The target was an OmpA-like domain-containing protein from Neoroseomonas lacus, and the sequence used may be just one domain of it. The binder was a nanobody (VHH).

Target sequence: MAPAQMGRVDVIGHIDGAEVQRGLSIVGEQRARAVAEWLIAAGISRGLVRLCPVNVRDMLVPTPPGVAEPWNRWTEVVRQ

Starting nanobody: EVQLVESGGGLVQTGDSLRLSCAASGSLSDFSEIAWFRQAPGKQRELVARVTNGGPKTYADFAKVRFTISRDTAKQTVYLQMSSLRPEDTAVYYCAVHLFGIPYWGQGTQVTVSS

Backbone model:
Amino acid sequence: MAPAQMGRVDVIGHIDGAEVQRGLSIVGEQRARAVAEWLIAAGISRGLVRLCPVNVRDMLVPTPPGVAEPWNRWTEVVRQ
Amino acid sequence: EVQLVESGGGLVQTGDSLRLSCAASGSLSDFSEIAWFRQAPGKQRELVARVTNGGPKTYADFAKVRFTISRDTAKQTVYLQMSSLRPEDTAVYYCAVHLFGIPYWGQGTQVTVSS
């Protein structure tokens, strides 16, 4: 998309408290990778998509540590 | 890209009922999560109710008895039925969904409950 094309797109996985407690940041990375591949298939250049480190702190729904919450399993897409 | 438009908010009195609607631009069956959140002035956004595609409904403690989330897949619309409203329910209410793991939010609808 020429005139609407932005610069780099950062893709950041987020995991919930249960995943943090079990050391499963790899799951957040896998989710982010799937979204990145979907963006590339939709037309964004592979060279413009960056997989960022998984975020383990920011929650959409506050929960105690170790609590599973599907709303806290999400992927952030940031246009630079 | 998903567009969500909330409606049905307004000024009501303690004890009243109110039904919020959220019209979605896409098919509700494509969303893995559908939810209502609210945010009062000076407070953090909080979950009110959610439904997982094909799964059970979940409610915040303050909503368990008084609020019901539902959906009409023919109209691509999500509802929040609120009853026995109290002044502490005053907030902007947001409809939200996950599509392919990405959260999308509506603009919000104001609910104000006077004593």

The site combined a short helical stretch of the target (P70, W71), a strand (W74, T75) and nearby loop residues (L60, V61, E69, R73). Numbering runs sequentially along each chain, without an antibody scheme. All structures and effects on binding here came from computation, so treat them as plausible guesses rather than measurements. Each candidate was made from, and compared with, the best design so far, called the parent.

## Candidate 1: E33Q + I102L

In the starting nanobody, CDR1 residue E33 rested against target W71, and CDR3 residue I102 against target V77. Changing both left predicted affinity about level, and the pair was not kept. Q33 touched target P70 and W71, while L102 shifted to target V35 and T75. Both substitutions roughly preserved size, which may explain the tolerance.

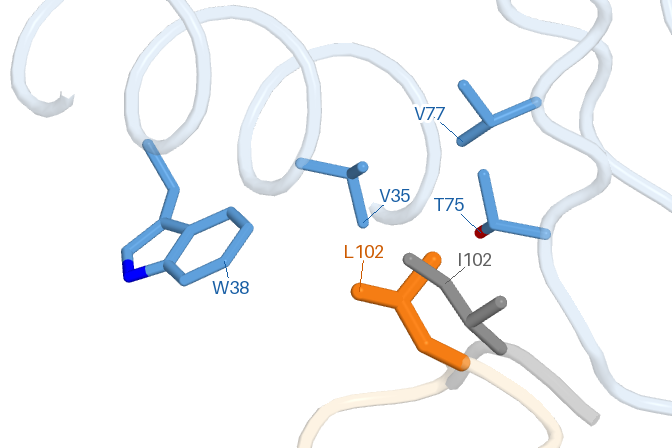
I102L near target V35, W38, T75 and V77, with the old side chain in gray, the new one in orange and target residues in blue. Each close-up shows one of several predicted models, with close polar atoms joined by dashes; the text counts only contacts that most of the models share.

## Candidate 2: R50A

R50, in CDR2, formed a salt bridge with target E69 and lay against P70 and W71. With alanine there, predicted affinity fell, so the parent stayed. The complex could not be modelled with confidence. Presumably a methyl group replaced neither the charge nor the reach of arginine.

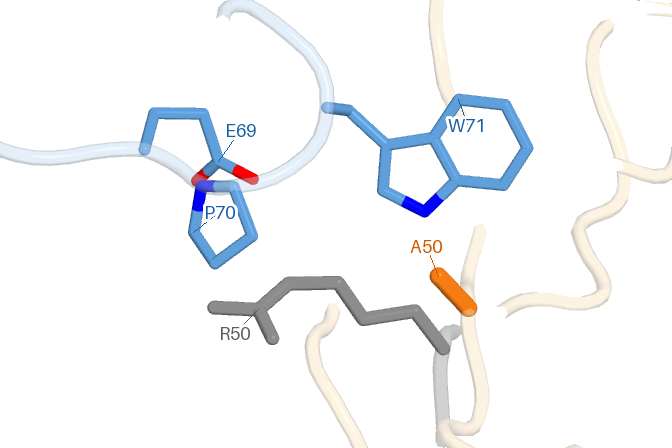
R50A beside target E69, P70 and W71.

## Candidate 3: I102V + P103I

These CDR3 neighbours touched different spots: I102 met target V77, and P103 met target L60 and W74. Predicted affinity rose, making this the new parent.

V102 only grazed target T75, while I103 lay against both W71 and W74. Elsewhere, binder E33 gained a hydrogen bond to W71, F37 reached L60, and H98 bonded to the backbone of P70. A branched hydrophobic side chain plausibly suited the two tryptophans, but the substitutions came together, so neither can be credited alone.

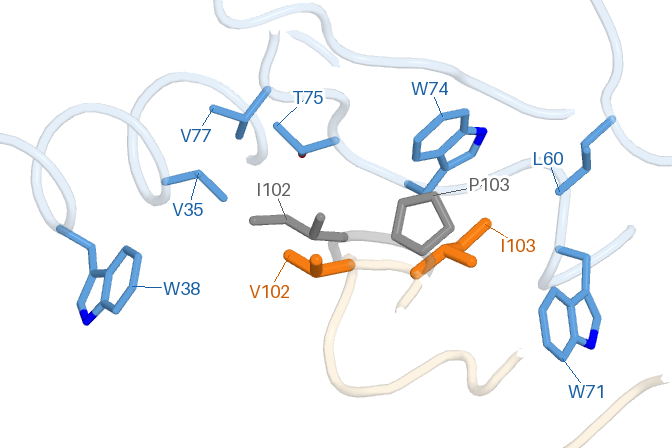
I102V + P103I among target residues including L60, W71, W74, T75 and V77.

## Candidate 4: R50F

Binder R50, still paired with target E69, was swapped for an aromatic residue. The result was lower predicted affinity, and arginine was retained. F50 contacted target W71 but could not form the salt bridge. Together with the alanine result, this suggested that the charge mattered and bulk was no substitute.

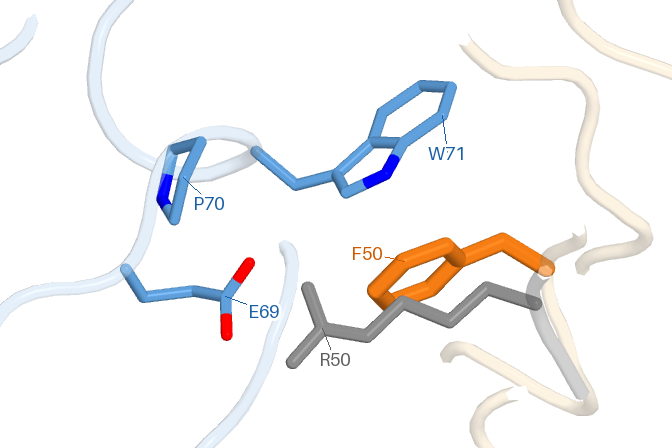
R50F with target E69, P70 and W71.

## Candidate 5: V97L

V97, in CDR3, had only glancing contact with target W71. Leucine made no appreciable difference to predicted affinity and was not adopted. Its contact was just as marginal, probably because this side chain pointed mostly away from the target.

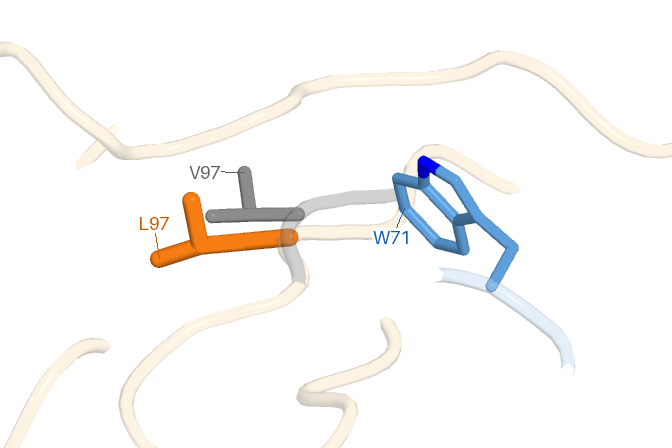
V97L near target W71.

## Candidate 6: H98R

CDR3 residue H98 sat against target W71 and hydrogen-bonded to the backbone of P70 and R73. Predicted affinity was lower with arginine, so histidine stayed. R98 kept those interactions and added packing against P70, so the contacts did not explain the loss. A long, flexible cation may have been less comfortable near target R73 than a compact ring.

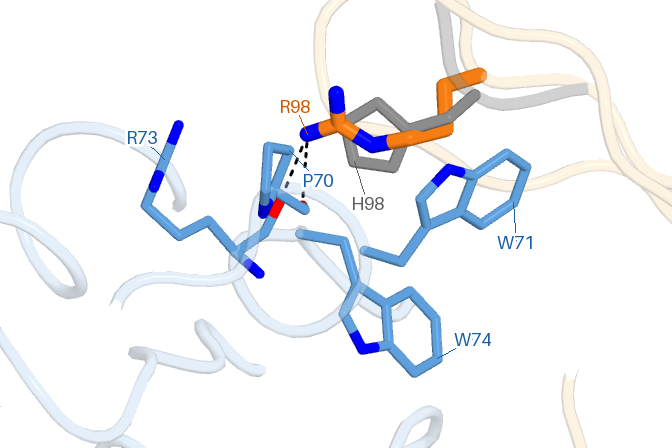
H98R with target P70, W71, R73 and W74.

## Candidate 7: E33I

In the parent, binder E33 both touched target W71 and hydrogen-bonded to it. Isoleucine sent predicted affinity down sharply and was discarded. No reliable binding arrangement emerged. The position may have needed a polar group, or may have had no room for branching close to the backbone.

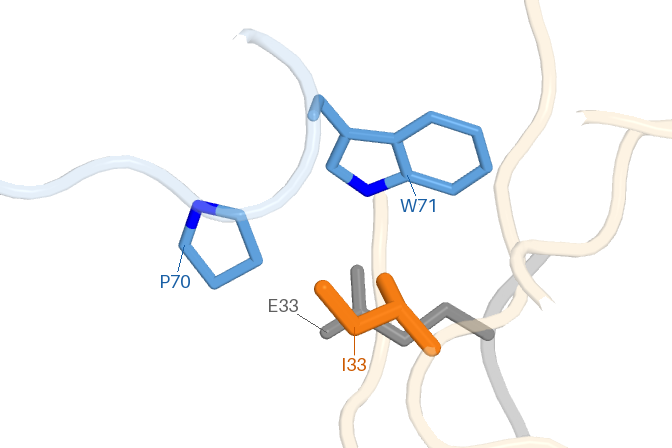
E33I beside target P70 and W71.

## Candidate 8: G101E

G101, in CDR3, made a backbone-to-backbone hydrogen bond with target T75. Predicted affinity held roughly steady with glutamate, and the parent was unchanged. E101 preserved that bond, lay against target R31, and formed salt bridges with target R31 and R73. If those ion pairs were exposed, they may have merely repaid the cost of displacing water.

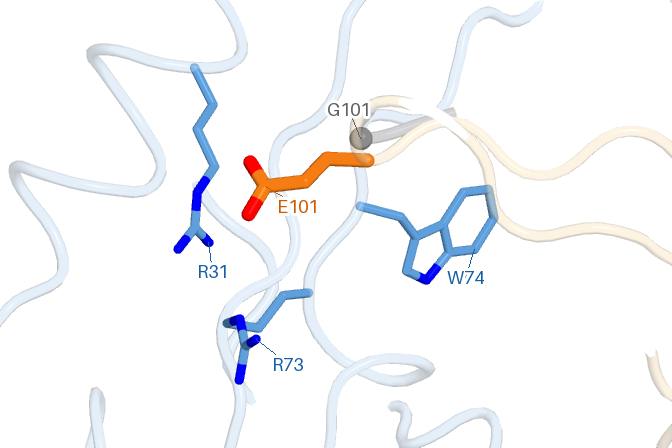
G101E with target R31, R73 and W74.

## Candidate 9: G101A

This substitution added just a methyl group to binder G101, the backbone partner of target T75. It left predicted affinity essentially where it was, and glycine remained. A101 made the same hydrogen bond. With three quite different residues performing alike, the position seemed to work through its main chain.

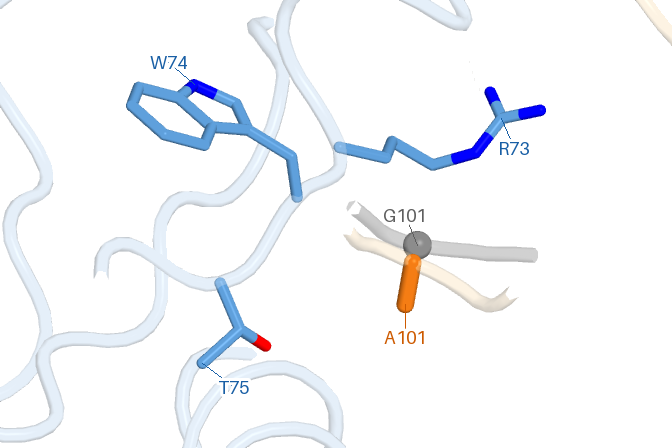
G101A near target R73, W74 and T75.

## Candidate 10: I103T

Binder I103 lay against target W71 and W74. With threonine, predicted affinity fell steeply, and the substitution was dropped. The model gave no dependable placement of the nanobody. Threonine is also branched, but it is smaller and carries a hydroxyl. Since both proline and isoleucine had been accommodated, this spot probably called for a nonpolar surface.

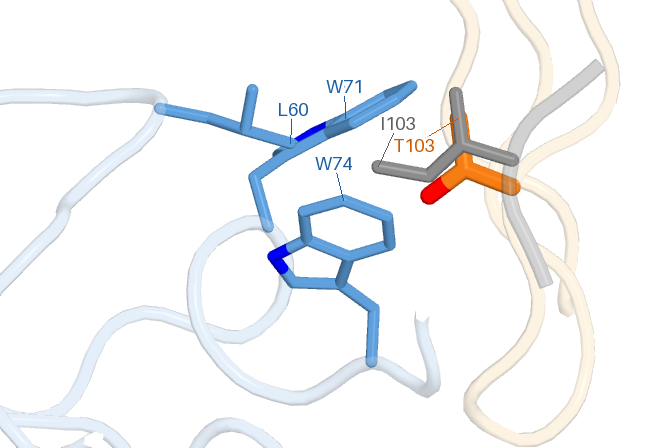
I103T with target L60, W71 and W74.

## Candidate 11: R50S + V102N

Binder R50 held the salt bridge to target E69, and V102 brushed target T75. The double substitution had lower predicted affinity and was not carried forward. S50 touched target W71, N102 skimmed V35, T75 and V77, and binder E33 picked up contact with P70. Losing the salt bridge would fit the other results at position 50, though V102N could also have contributed.

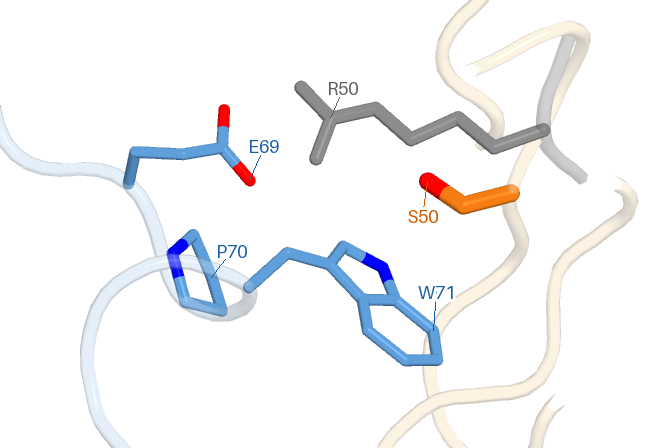
The R50S substitution beside target E69, P70 and W71.

## Candidate 12: V97Y

Binder V97, at the fringe of target W71, was replaced by a much larger residue. Predicted affinity hardly moved, so valine was kept. Y97 made no more than light contact with W71. As with leucine, the extra bulk apparently went somewhere other than the interface.

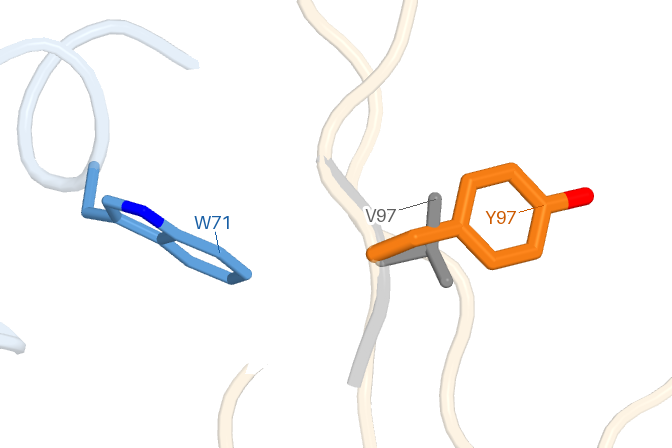
V97Y near target W71.

## Candidate 13: A96K

A96, at the base of CDR3, sat directly against target W71. Predicted affinity was far lower with lysine, and the parent stood. The modelled complex was too uncertain to read contacts from. Most likely a long, charged side chain could not fit where a methyl group had met the tryptophan.

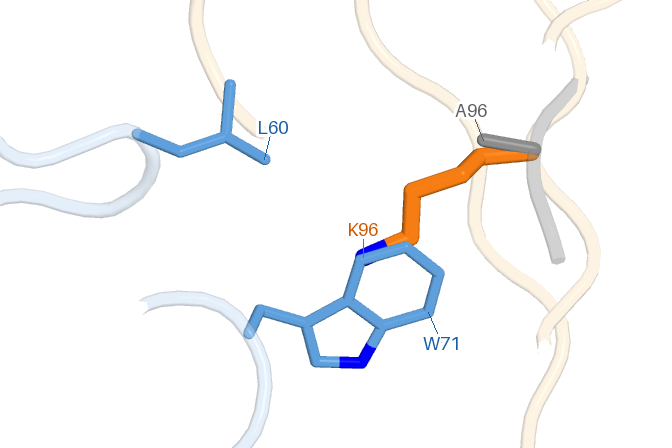
A96K laid onto the parent's pose, with target L60 and W71.

## Candidate 14: K57P

K57, in CDR2, had no consistent contact with the target. Proline raised predicted affinity, and this candidate became the parent. P57 made no consistent contact either, so the interface offered no direct explanation. Proline restricts the backbone and might have steadied CDR2, but that is conjecture.

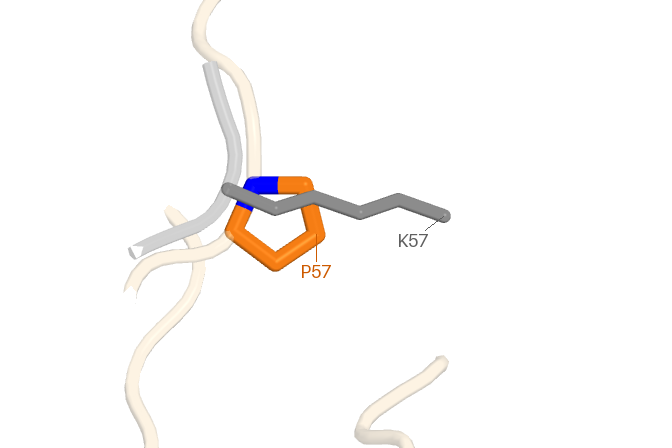
K57P, with no target residue close enough to be drawn.

## Candidate 15: E33N

Here binder E33, which touched and hydrogen-bonded to target W71, became shorter and neutral. Predicted affinity was about the same, and glutamate stayed. N33 had only faint contact with W71, so neither the charge nor that hydrogen bond appeared essential. Glutamate, asparagine and glutamine (the last in a double substitution) were all tolerated, unlike isoleucine. That pointed to a preference for polar side chains without a branch next to the backbone.

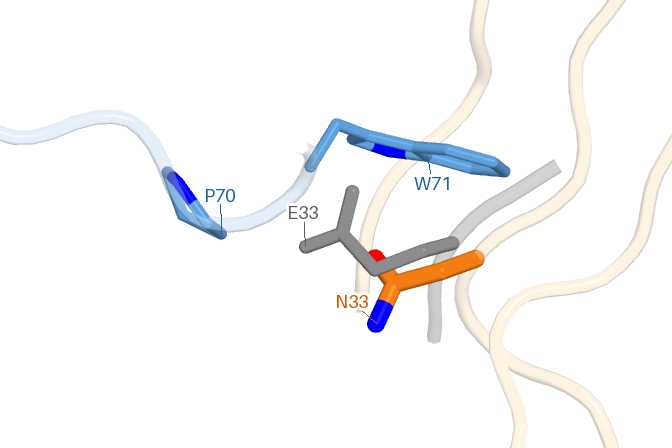
E33N beside target P70 and W71.

## Candidate 16: T52V

T52, in CDR2, did not reliably touch the target. Predicted affinity was higher with valine, and the substitution was kept. V52 rested against target P70, and the backbone of binder V51 gained a hydrogen bond to W71. Exchanging a hydroxyl for a methyl preserved the shape while probably giving the proline ring a better nonpolar partner, letting CDR2 settle closer.

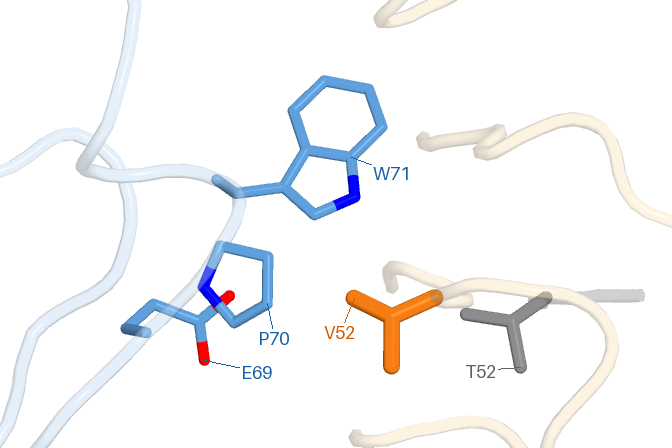
T52V with target E69, P70 and W71.

## What the predictions favored

The best design was candidate 16, carrying T52V + K57P + I102V + P103I. Its predicted affinity was far higher than that of the starting nanobody, and its interface was modelled with confidence.

Final sequence: EVQLVESGGGLVQTGDSLRLSCAASGSLSDFSEIAWFRQAPGKQRELVARVVNGGPPTYADFAKVRFTISRDTAKQTVYLQMSSLRPEDTAVYYCAVHLFGVIYWGQGTQVTVSS

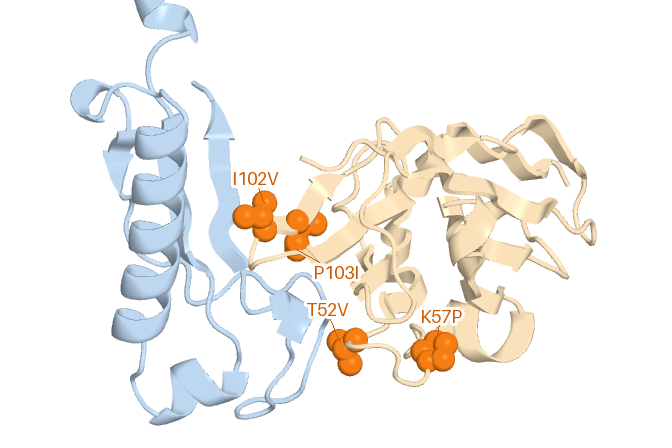
The whole final complex, with the target in pale blue, the binder in pale orange and side chains that differ from the start as orange spheres.

Above all, the predictions favored enclosing target W71. Binder E33, A35, F37, R50, A96, H98 and I103 all touched it, and the V51 backbone hydrogen-bonded to it. Within that enclosure, the preferences were for a small residue at 96, a polar one at 33, histidine over arginine at 98, and a hydrophobic side chain at 103 spanning target W71 and W74.

Around this core, they favored arginine at binder position 50 to pair with target E69, valine at 52 against P70, and proline at 57 for reasons that remained unclear. Binder H98 bonded to the backbone of target R73, and the main chain at 101 bonded to T75. Framework residues F37, L47 and W105 covered target L60 and V61, though they were never varied.

Extra bulk at binder position 97 and extra salt bridges from 101 brought no predicted gain. The changes to avoid were removing the arginine at 50 and, most of all, putting a long charged residue at 96, a small polar one at 103 or a branched hydrophobic one at 33.